# Editing a minibinder against a dinitrogenase iron-molybdenum cofactor biosynthesis domain-containing protein

The target was a dinitrogenase iron-molybdenum cofactor biosynthesis domain-containing protein from Eubacteriales.

Target sequence: MDNKLTRVNLAEGVPEVGTYKAAVASSDGIVVNQHFGRADTFYIYEVAGAGSYRFLETRTASPICNGGNHNEEKLCSNISKFKDCKYIIVSRIGMGAANRMEQFGVTPMELPGMIEESLGKLITYEQLQHLF

Starting binder: MTKRELIRLMFDMLYGLDSSRISDRFARRFGRRFRRFRRRLEEARERYAGDPNWAAENPETLELLKEIRDLVEEDQ

Predicted starting complex, target first:
Amino acid sequence: MDNKLTRVNLAEGVPEVGTYKAAVASSDGIVVNQHFGRADTFYIYEVAGAGSYRFLETRTASPICNGGNHNEEKLCSNISKFKDCKYIIVSRIGMGAANRMEQFGVTPMELPGMIEESLGKLITYEQLQHLF
Amino acid sequence: MTKRELIRLMFDMLYGLDSSRISDRFARRFGRRFRRFRRRLEEARERYAGDPNWAAENPETLELLKEIRDLVEEDQ
Repeated sequence: MDNKLTRVNLAEGVPEVGTYKAAVASSDGIVVNQHFGRADTFYIYEVAGAGSYRFLETRTASPICNGGNHNEEKLCSNISKFKDCKYIIVSRIGMGAANRMEQFGVTPMELPGMIEESLGKLITYEQLQHLF
Repeated sequence: MTKRELIRLMFDMLYGLDSSRISDRFARRFGRRFRRFRRRLEEARERYAGDPNWAAENPETLELLKEIRDLVEEDQ
């Protein structure tokens, strides 16, 4: 019998634990509208396996790609600020930064749009992992 | 074909994202069965687009996802 995505986990008993954090790059707290390298404000959400989420805090970081400049030490320093997050949601991210994030165990997701919609898509992505 | 690739394909199809490279590999392997499944999944997506709890409110979509999983496993 294969895993059931919806009926076992979401409709019956709420799983007791199974939360993770997602950082969202946004200039206004409403829309995912920031390229990772240019973002200075990240909204941190706690996400439950049942599909609920709540805002936790705002974190700031110095933009990495300002005027096209790149600095590996600054990139790693900024990524390390999100090591407690399973995901980072951005509108865009360069391949180098994305690869570095994966090395830190953080999964970048390019999901532009309303934050609420992007979080919903992230939740779906997480649930698909459990289909197998 | 890997589990991660299948999950990414399913995700991209659910949200109408560009999945052409992976989707083309599946279409070449499974032909009309995959194209019929893709169309049905796209139709389901339109009914539930933007719902963060789509799976809980759409058991039809979950069954379609299981069908493609089974199709891939049968090919193993």

Every structure and binding effect described here was predicted, and none was measured.

## 1. L14A+N53E

With L14A+N53E, predicted affinity worsened sharply. Binder L14, on helix 1, had packed against target L128, while loop residue N53 had no steady partner. The variant could not be placed reliably on the target. Shrinking a hydrophobic contact was a plausible cause, though the added charge may have contributed.

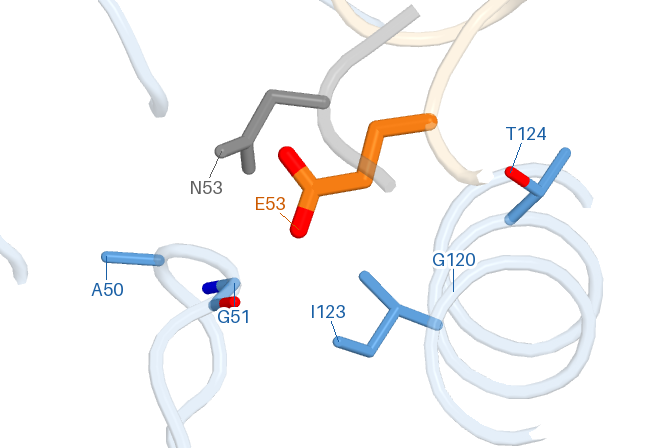
N53E overlaid on the earlier pose near target G120, I123 and T124, with the old side chain gray, the new one orange and target residues blue. Only one of the repeated predictions is pictured each time, with dashes for its possible hydrogen bonds; some don't hold up in repeat predictions, and the text doesn't count them.

## 2. F11M+Y15E

F11M+Y15E likely made the binder much looser than the running best. Binder F11 had touched target M109, L111, K121 and Y125, while binder Y15 had lain against target K121 and T124, hydrogen-bonding to the latter. No dependable binding arrangement remained, suggesting that one or both rings supplied important packing.

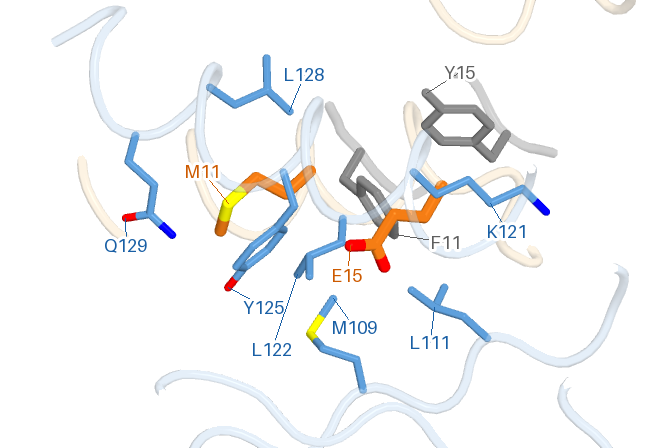
F11M+Y15E overlaid on the earlier pose near target M109, L111, K121 and Y125.

## 3. P52L+N53S

The P52L+N53S variant's engagement with the target likely faded greatly. Binder P52 had rested on target G120, and the new complex was too uncertain to interpret. Proline restricts the backbone and may have shaped this loop, but neither edit was tested alone.

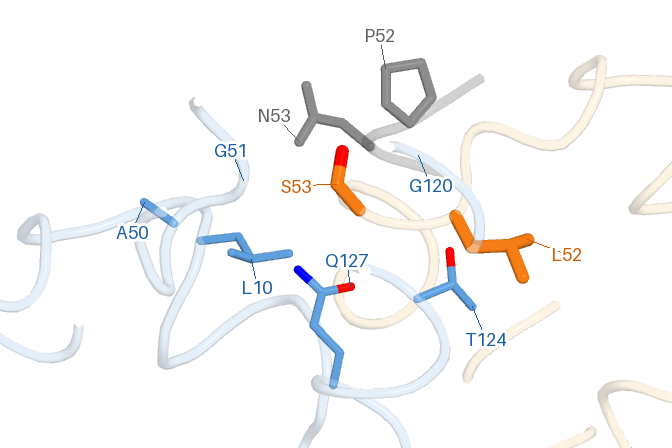
P52L+N53S overlaid on the earlier pose near target G120, T124 and Q127.

## 4. K3M+E73N

After K3M+E73N, computed affinity fell steeply. Binder K3 had packed on the target's last residue, F132, whereas binder E73 had no lasting contact. The variant found no convincing placement, perhaps because position 3 needed a positive charge near the target's chain end.

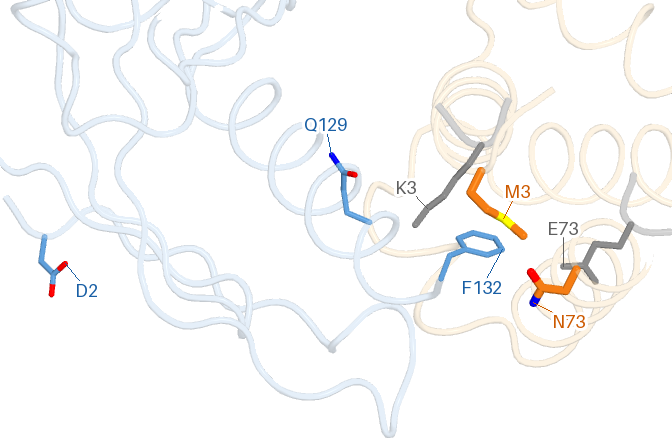
K3M+E73N with target D2, Q129 and F132.

## 5. N53H+E73N

N53H+E73N likely left the binder neither tighter nor looser, and was not kept. Binder H53 only grazed target L5, R7, G51 and I123, and binder position 73 stayed unengaged. Tolerance of E73N here pointed toward K3M as the previous variant's problem.

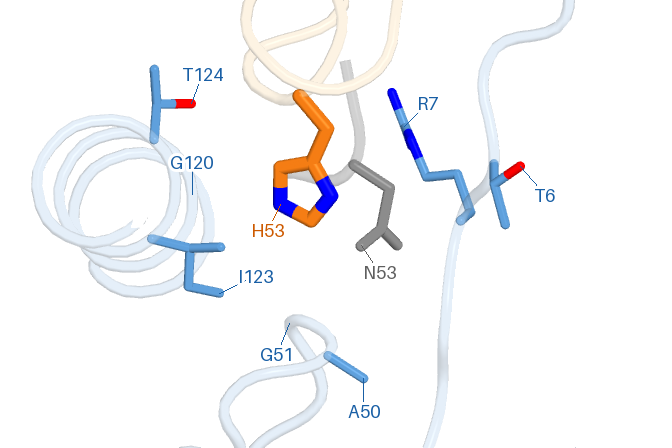
N53H with target R7, G51 and I123.

## 6. L6E+L65A

The L6E+L65A variant's engagement likely weakened severely. Binder L6 and L65 had contacted target F132 and L131, respectively, and no trustworthy pose survived their replacement. Adding a charge and shortening a side chain probably suited this hydrophobic tail poorly.

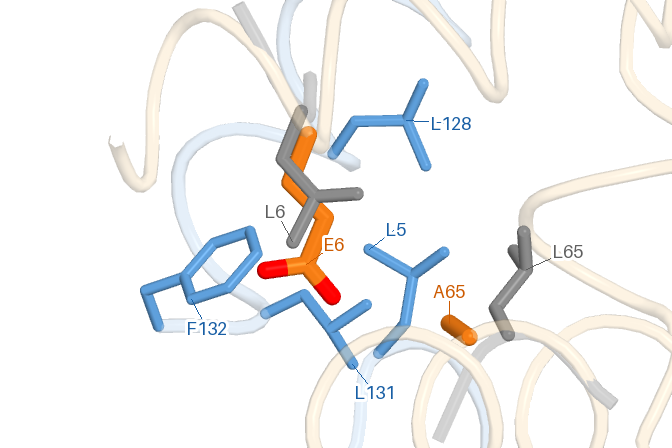
L6E+L65A overlaid on the earlier pose near target L128, L131 and F132.

## 7. L65V+K66L

With L65V+K66L, modelled affinity worsened. Binder L66 took over packing on target L131, while the smaller V65 moved to target F132. Despite new contacts elsewhere, binder M10 lost target L128, so the rearrangement may have cost more than it supplied. The starting design remained the running best.

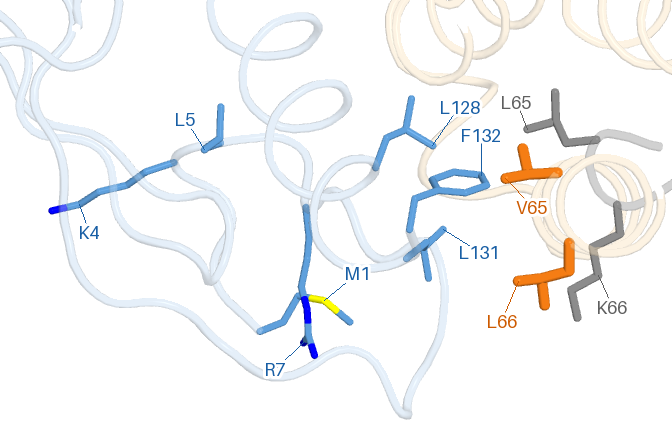
L65V+K66L with target L128, L131 and F132.

## 8. M13L+Y15F

M13L+Y15F likely made a tighter binder, and became the running best. The pose shifted, with binder F15 still packing on target K121 and T124 but lacking tyrosine's hydrogen bond. The hydroxyl therefore seemed dispensable. Binder position 13 had no steady contact before or after, although an indirect benefit remained possible.

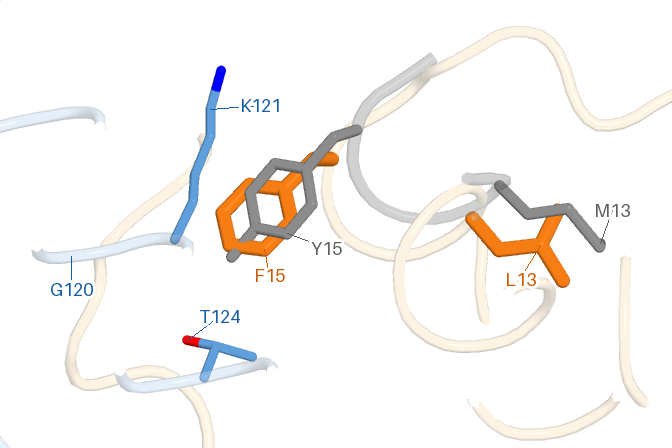
M13L+Y15F with target G120, K121 and T124.

## 9. F15I+L62K

The F15I+L62K variant's engagement likely faded markedly. Binder I15 kept target K121 but lost T124, perhaps lacking the ring's reach. Binder K62 gave up leucine's contact with target L10. As the pose shifted, binder W54 and R69 also lost target T124 and L131, respectively.

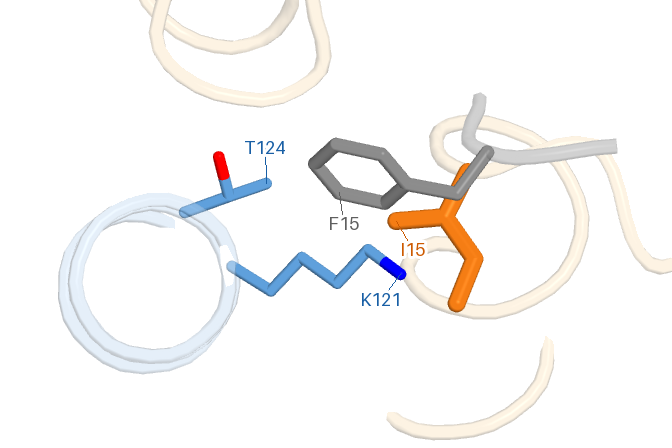
F15I with target K121 and T124.

## 10. L14Q+A55W

Following L14Q+A55W, predicted affinity dropped sharply. Binder L14 had packed on target L128, and binder A55 on target L10. No reliable complex emerged. A polar amide beside leucine, a bulky ring in alanine's space, or both could have been responsible.

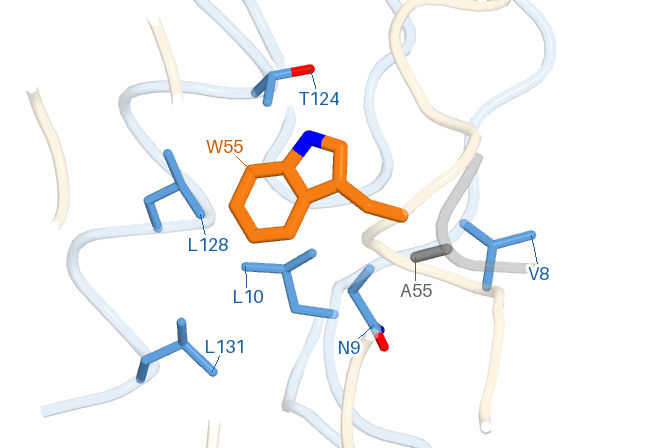
A55W overlaid on the earlier pose near target L10, L128 and L131.

## 11. L6Y+F15D

L6Y+F15D likely made the binder far looser than the running best. Binder L6 had met target F132, and binder F15 target K121 and T124; the new contacts could not be established. Aspartate might seem a natural partner for lysine, but probably could not replace the ring's packing. The larger tyrosine may also have interfered.

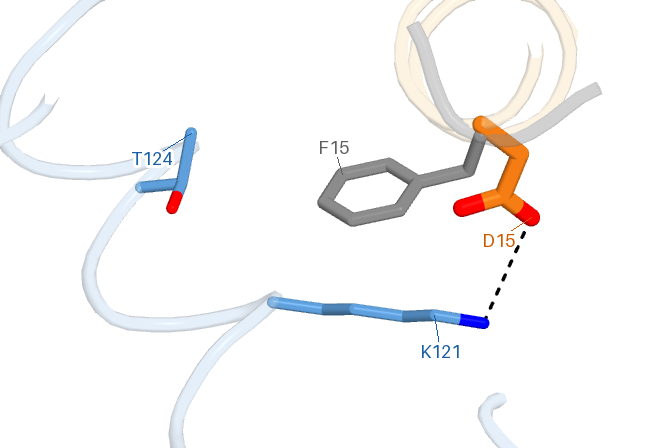
F15D with target K121 and T124.

## 12. K3R+A56T

The K3R+A56T variant's engagement likely intensified, and both edits were carried forward. Binder R3 retained packing on target F132 and added hydrogen bonds to the backbone of Q129 and F132, a role suited to arginine's multiple donors. Where alanine had no steady partner, binder T56 hydrogen-bonded to target Q127 and packed on Q127 and L131. Either edit could have helped.

The pose also shifted. Binder M10, L65 and K66 gained target F132, binder L6 lost it, and M10 left target L128 and L131.

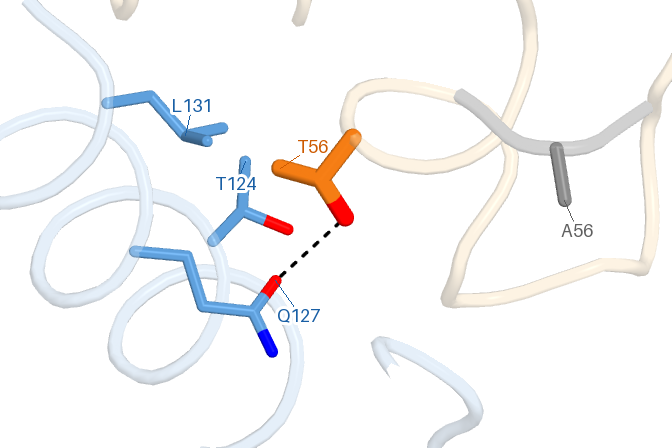
A56T near target T124, Q127 and L131, with the old binder overlaid on the new pose.

## 13. L14I+R33E

With L14I+R33E, computed affinity improved, giving a new running best. Binder I14 packed on target L128 as leucine had, and binder position 33, on helix 3, remained without a steady partner. The contacts did not explain the gain.

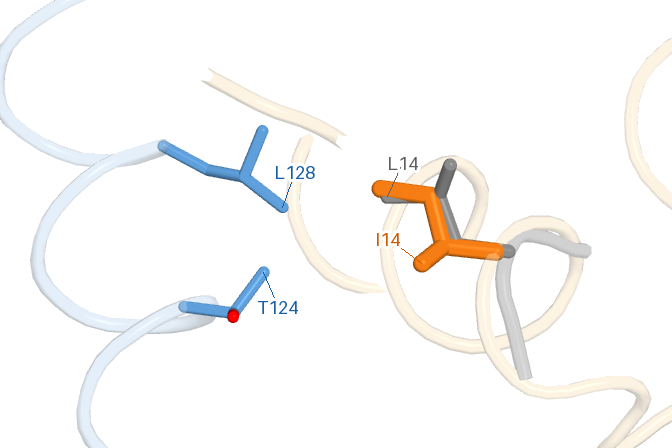
L14I with target T124 and L128.

## 14. R3M+R4N

R3M+R4N likely loosened the binder. Binder M3 still touched target F132 but could not make arginine's hydrogen bonds, and binder N4 lost a salt bridge to target E102. The pose shifted, trading several packing contacts. Both polar losses plausibly mattered, and the result echoed K3M+E73N.

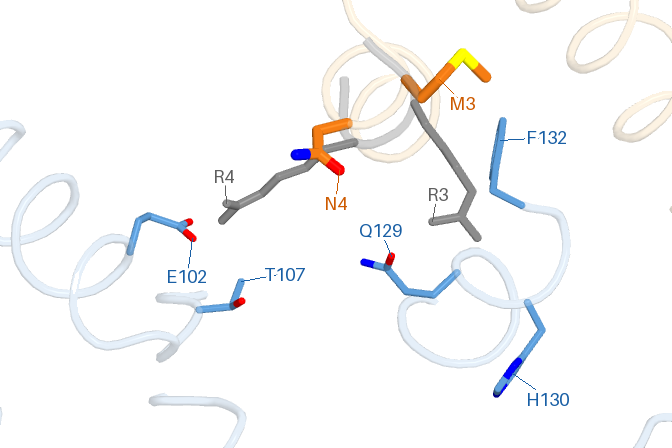
R3M+R4N with target E102, Q129 and F132.

## 15. S23T+E57K

The S23T+E57K variant's engagement likely remained steady, and the running best stood. Neither position held a target contact before or after. Binder P52 gained packing on target G120, and binder N53 gained hydrogen bonds to target G120 and T124, without evident benefit.

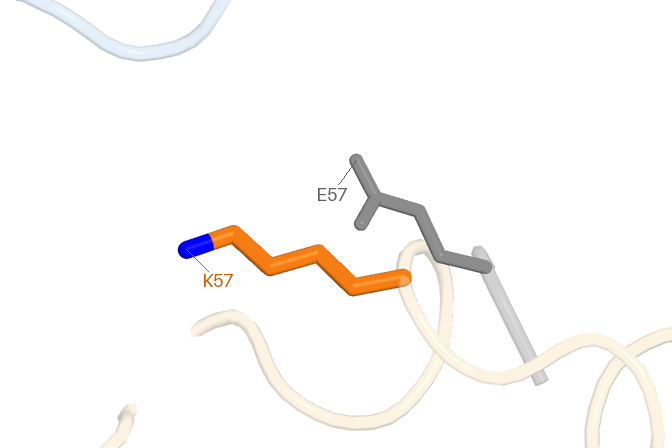
E57K, with no target residue close enough to draw.

## 16. M10A+E57K

After M10A+E57K, expected affinity worsened greatly. E57K had just been tolerated, making M10A the likelier cause. Binder A10 still touched target L128 and F132, but presumably filled less space than methionine. The pose shifted, with binder F11 losing target M109 and binder K66 losing target F132.

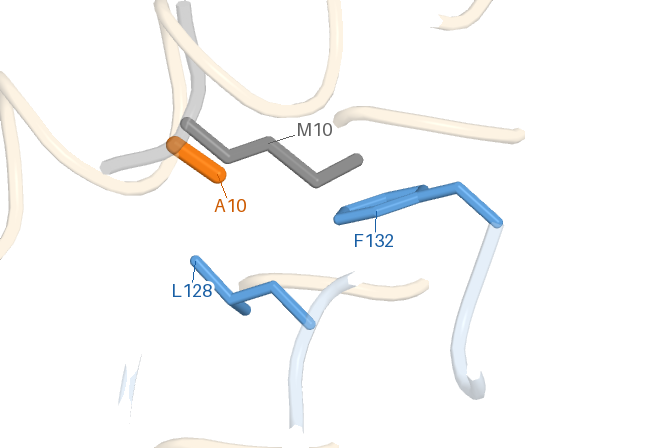
M10A with target L128 and F132.

## 17. S19R+L71F

S19R+L71F likely gave a looser binder than the running best. Neither position steadily contacted the target in either design, so the interface offered no explanation.

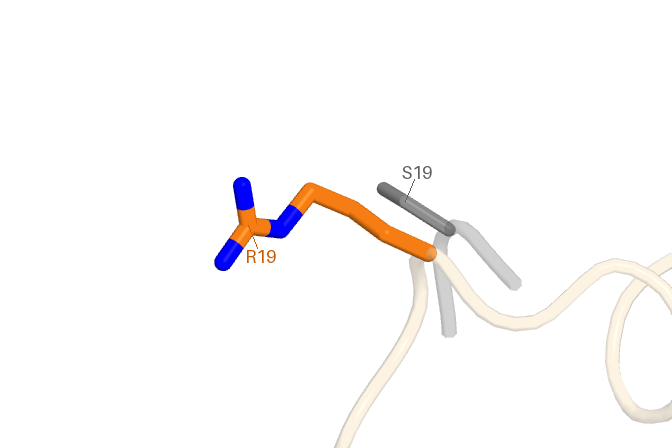
S19R, with no target residue close enough to draw.

## 18. R8M+R69M

The R8M+R69M variant's engagement likely fell off steeply. Binder R8 had only brushed target M109, whereas M8 packed on target Y125. Binder M69 kept target F132, but binder R3 and K66 stopped packing there, and binder F11 lost target M109. One or both arginines may have supported the surrounding interface.

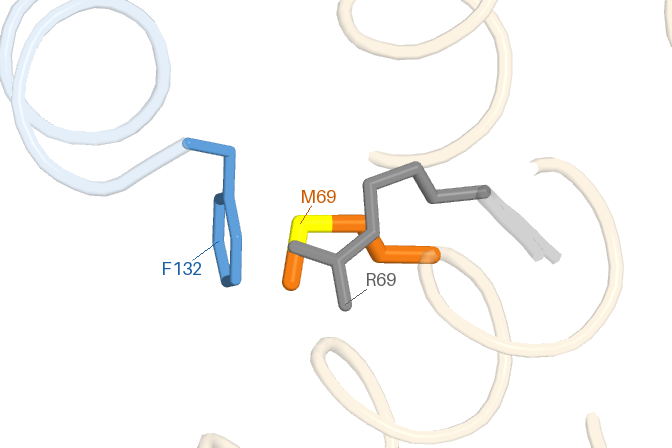
R69M with target F132.

## 19. F11W+G50W

With F11W+G50W, predicted affinity worsened. Binder W11 kept phenylalanine's partners, adding target L128 and a hydrogen bond to the backbone of target K121. Binder W50 found no steady partner, and binder R4 lost its salt bridge to target E102. That loss, or reduced loop flexibility without glycine, may have outweighed the additions.

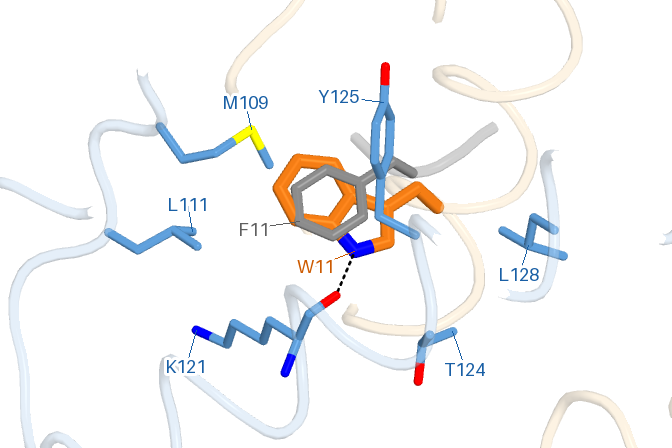
F11W with target M109, L111, K121, Y125 and L128.

## The overall best design

Variant 13 was the best design, carrying K3R+M13L+L14I+Y15F+R33E+A56T. It was predicted to bind far better than the start, with a confidently modelled interface.

Final binder: MTRRELIRLMFDLIFGLDSSRISDRFARRFGREFRRFRRRLEEARERYAGDPNWATENPETLELLKEIRDLVEEDQ

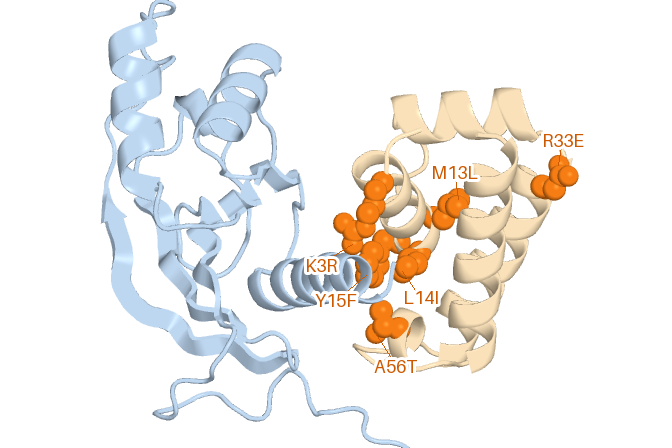
The final complex, with the target pale blue, the binder pale orange and side chains differing from the start as orange spheres.

## What this target wants from a binder

The predictions favored a hydrophobic face on binder helix 1 against the target's last helix and terminal F132. Binder I7 and M10 covered target L128 and F132, with binder I14 also on L128. Phenylalanine suited binder position 11, against target M109, L111, K121 and Y125, and position 15, against target K121 and T124.

Around that face, the favored design had R3 bonding to the backbone of target Q129 and F132, R4 pairing with target E102, and T56 bonding to target Q127. Binder L62, L65, K66 and R69 packed on target F132 from helix 4, and binder P52 rested on target K4.

Because edits came in pairs, individual assignments remained inferences. The predictions argued against shrinking the hydrophobic contact residues or making them polar, replacing the loop proline, and exchanging the basic residues at binder positions 3, 4, 8 and 69 for neutral ones. They favored preserving this close fit over adding bulk for extra contacts.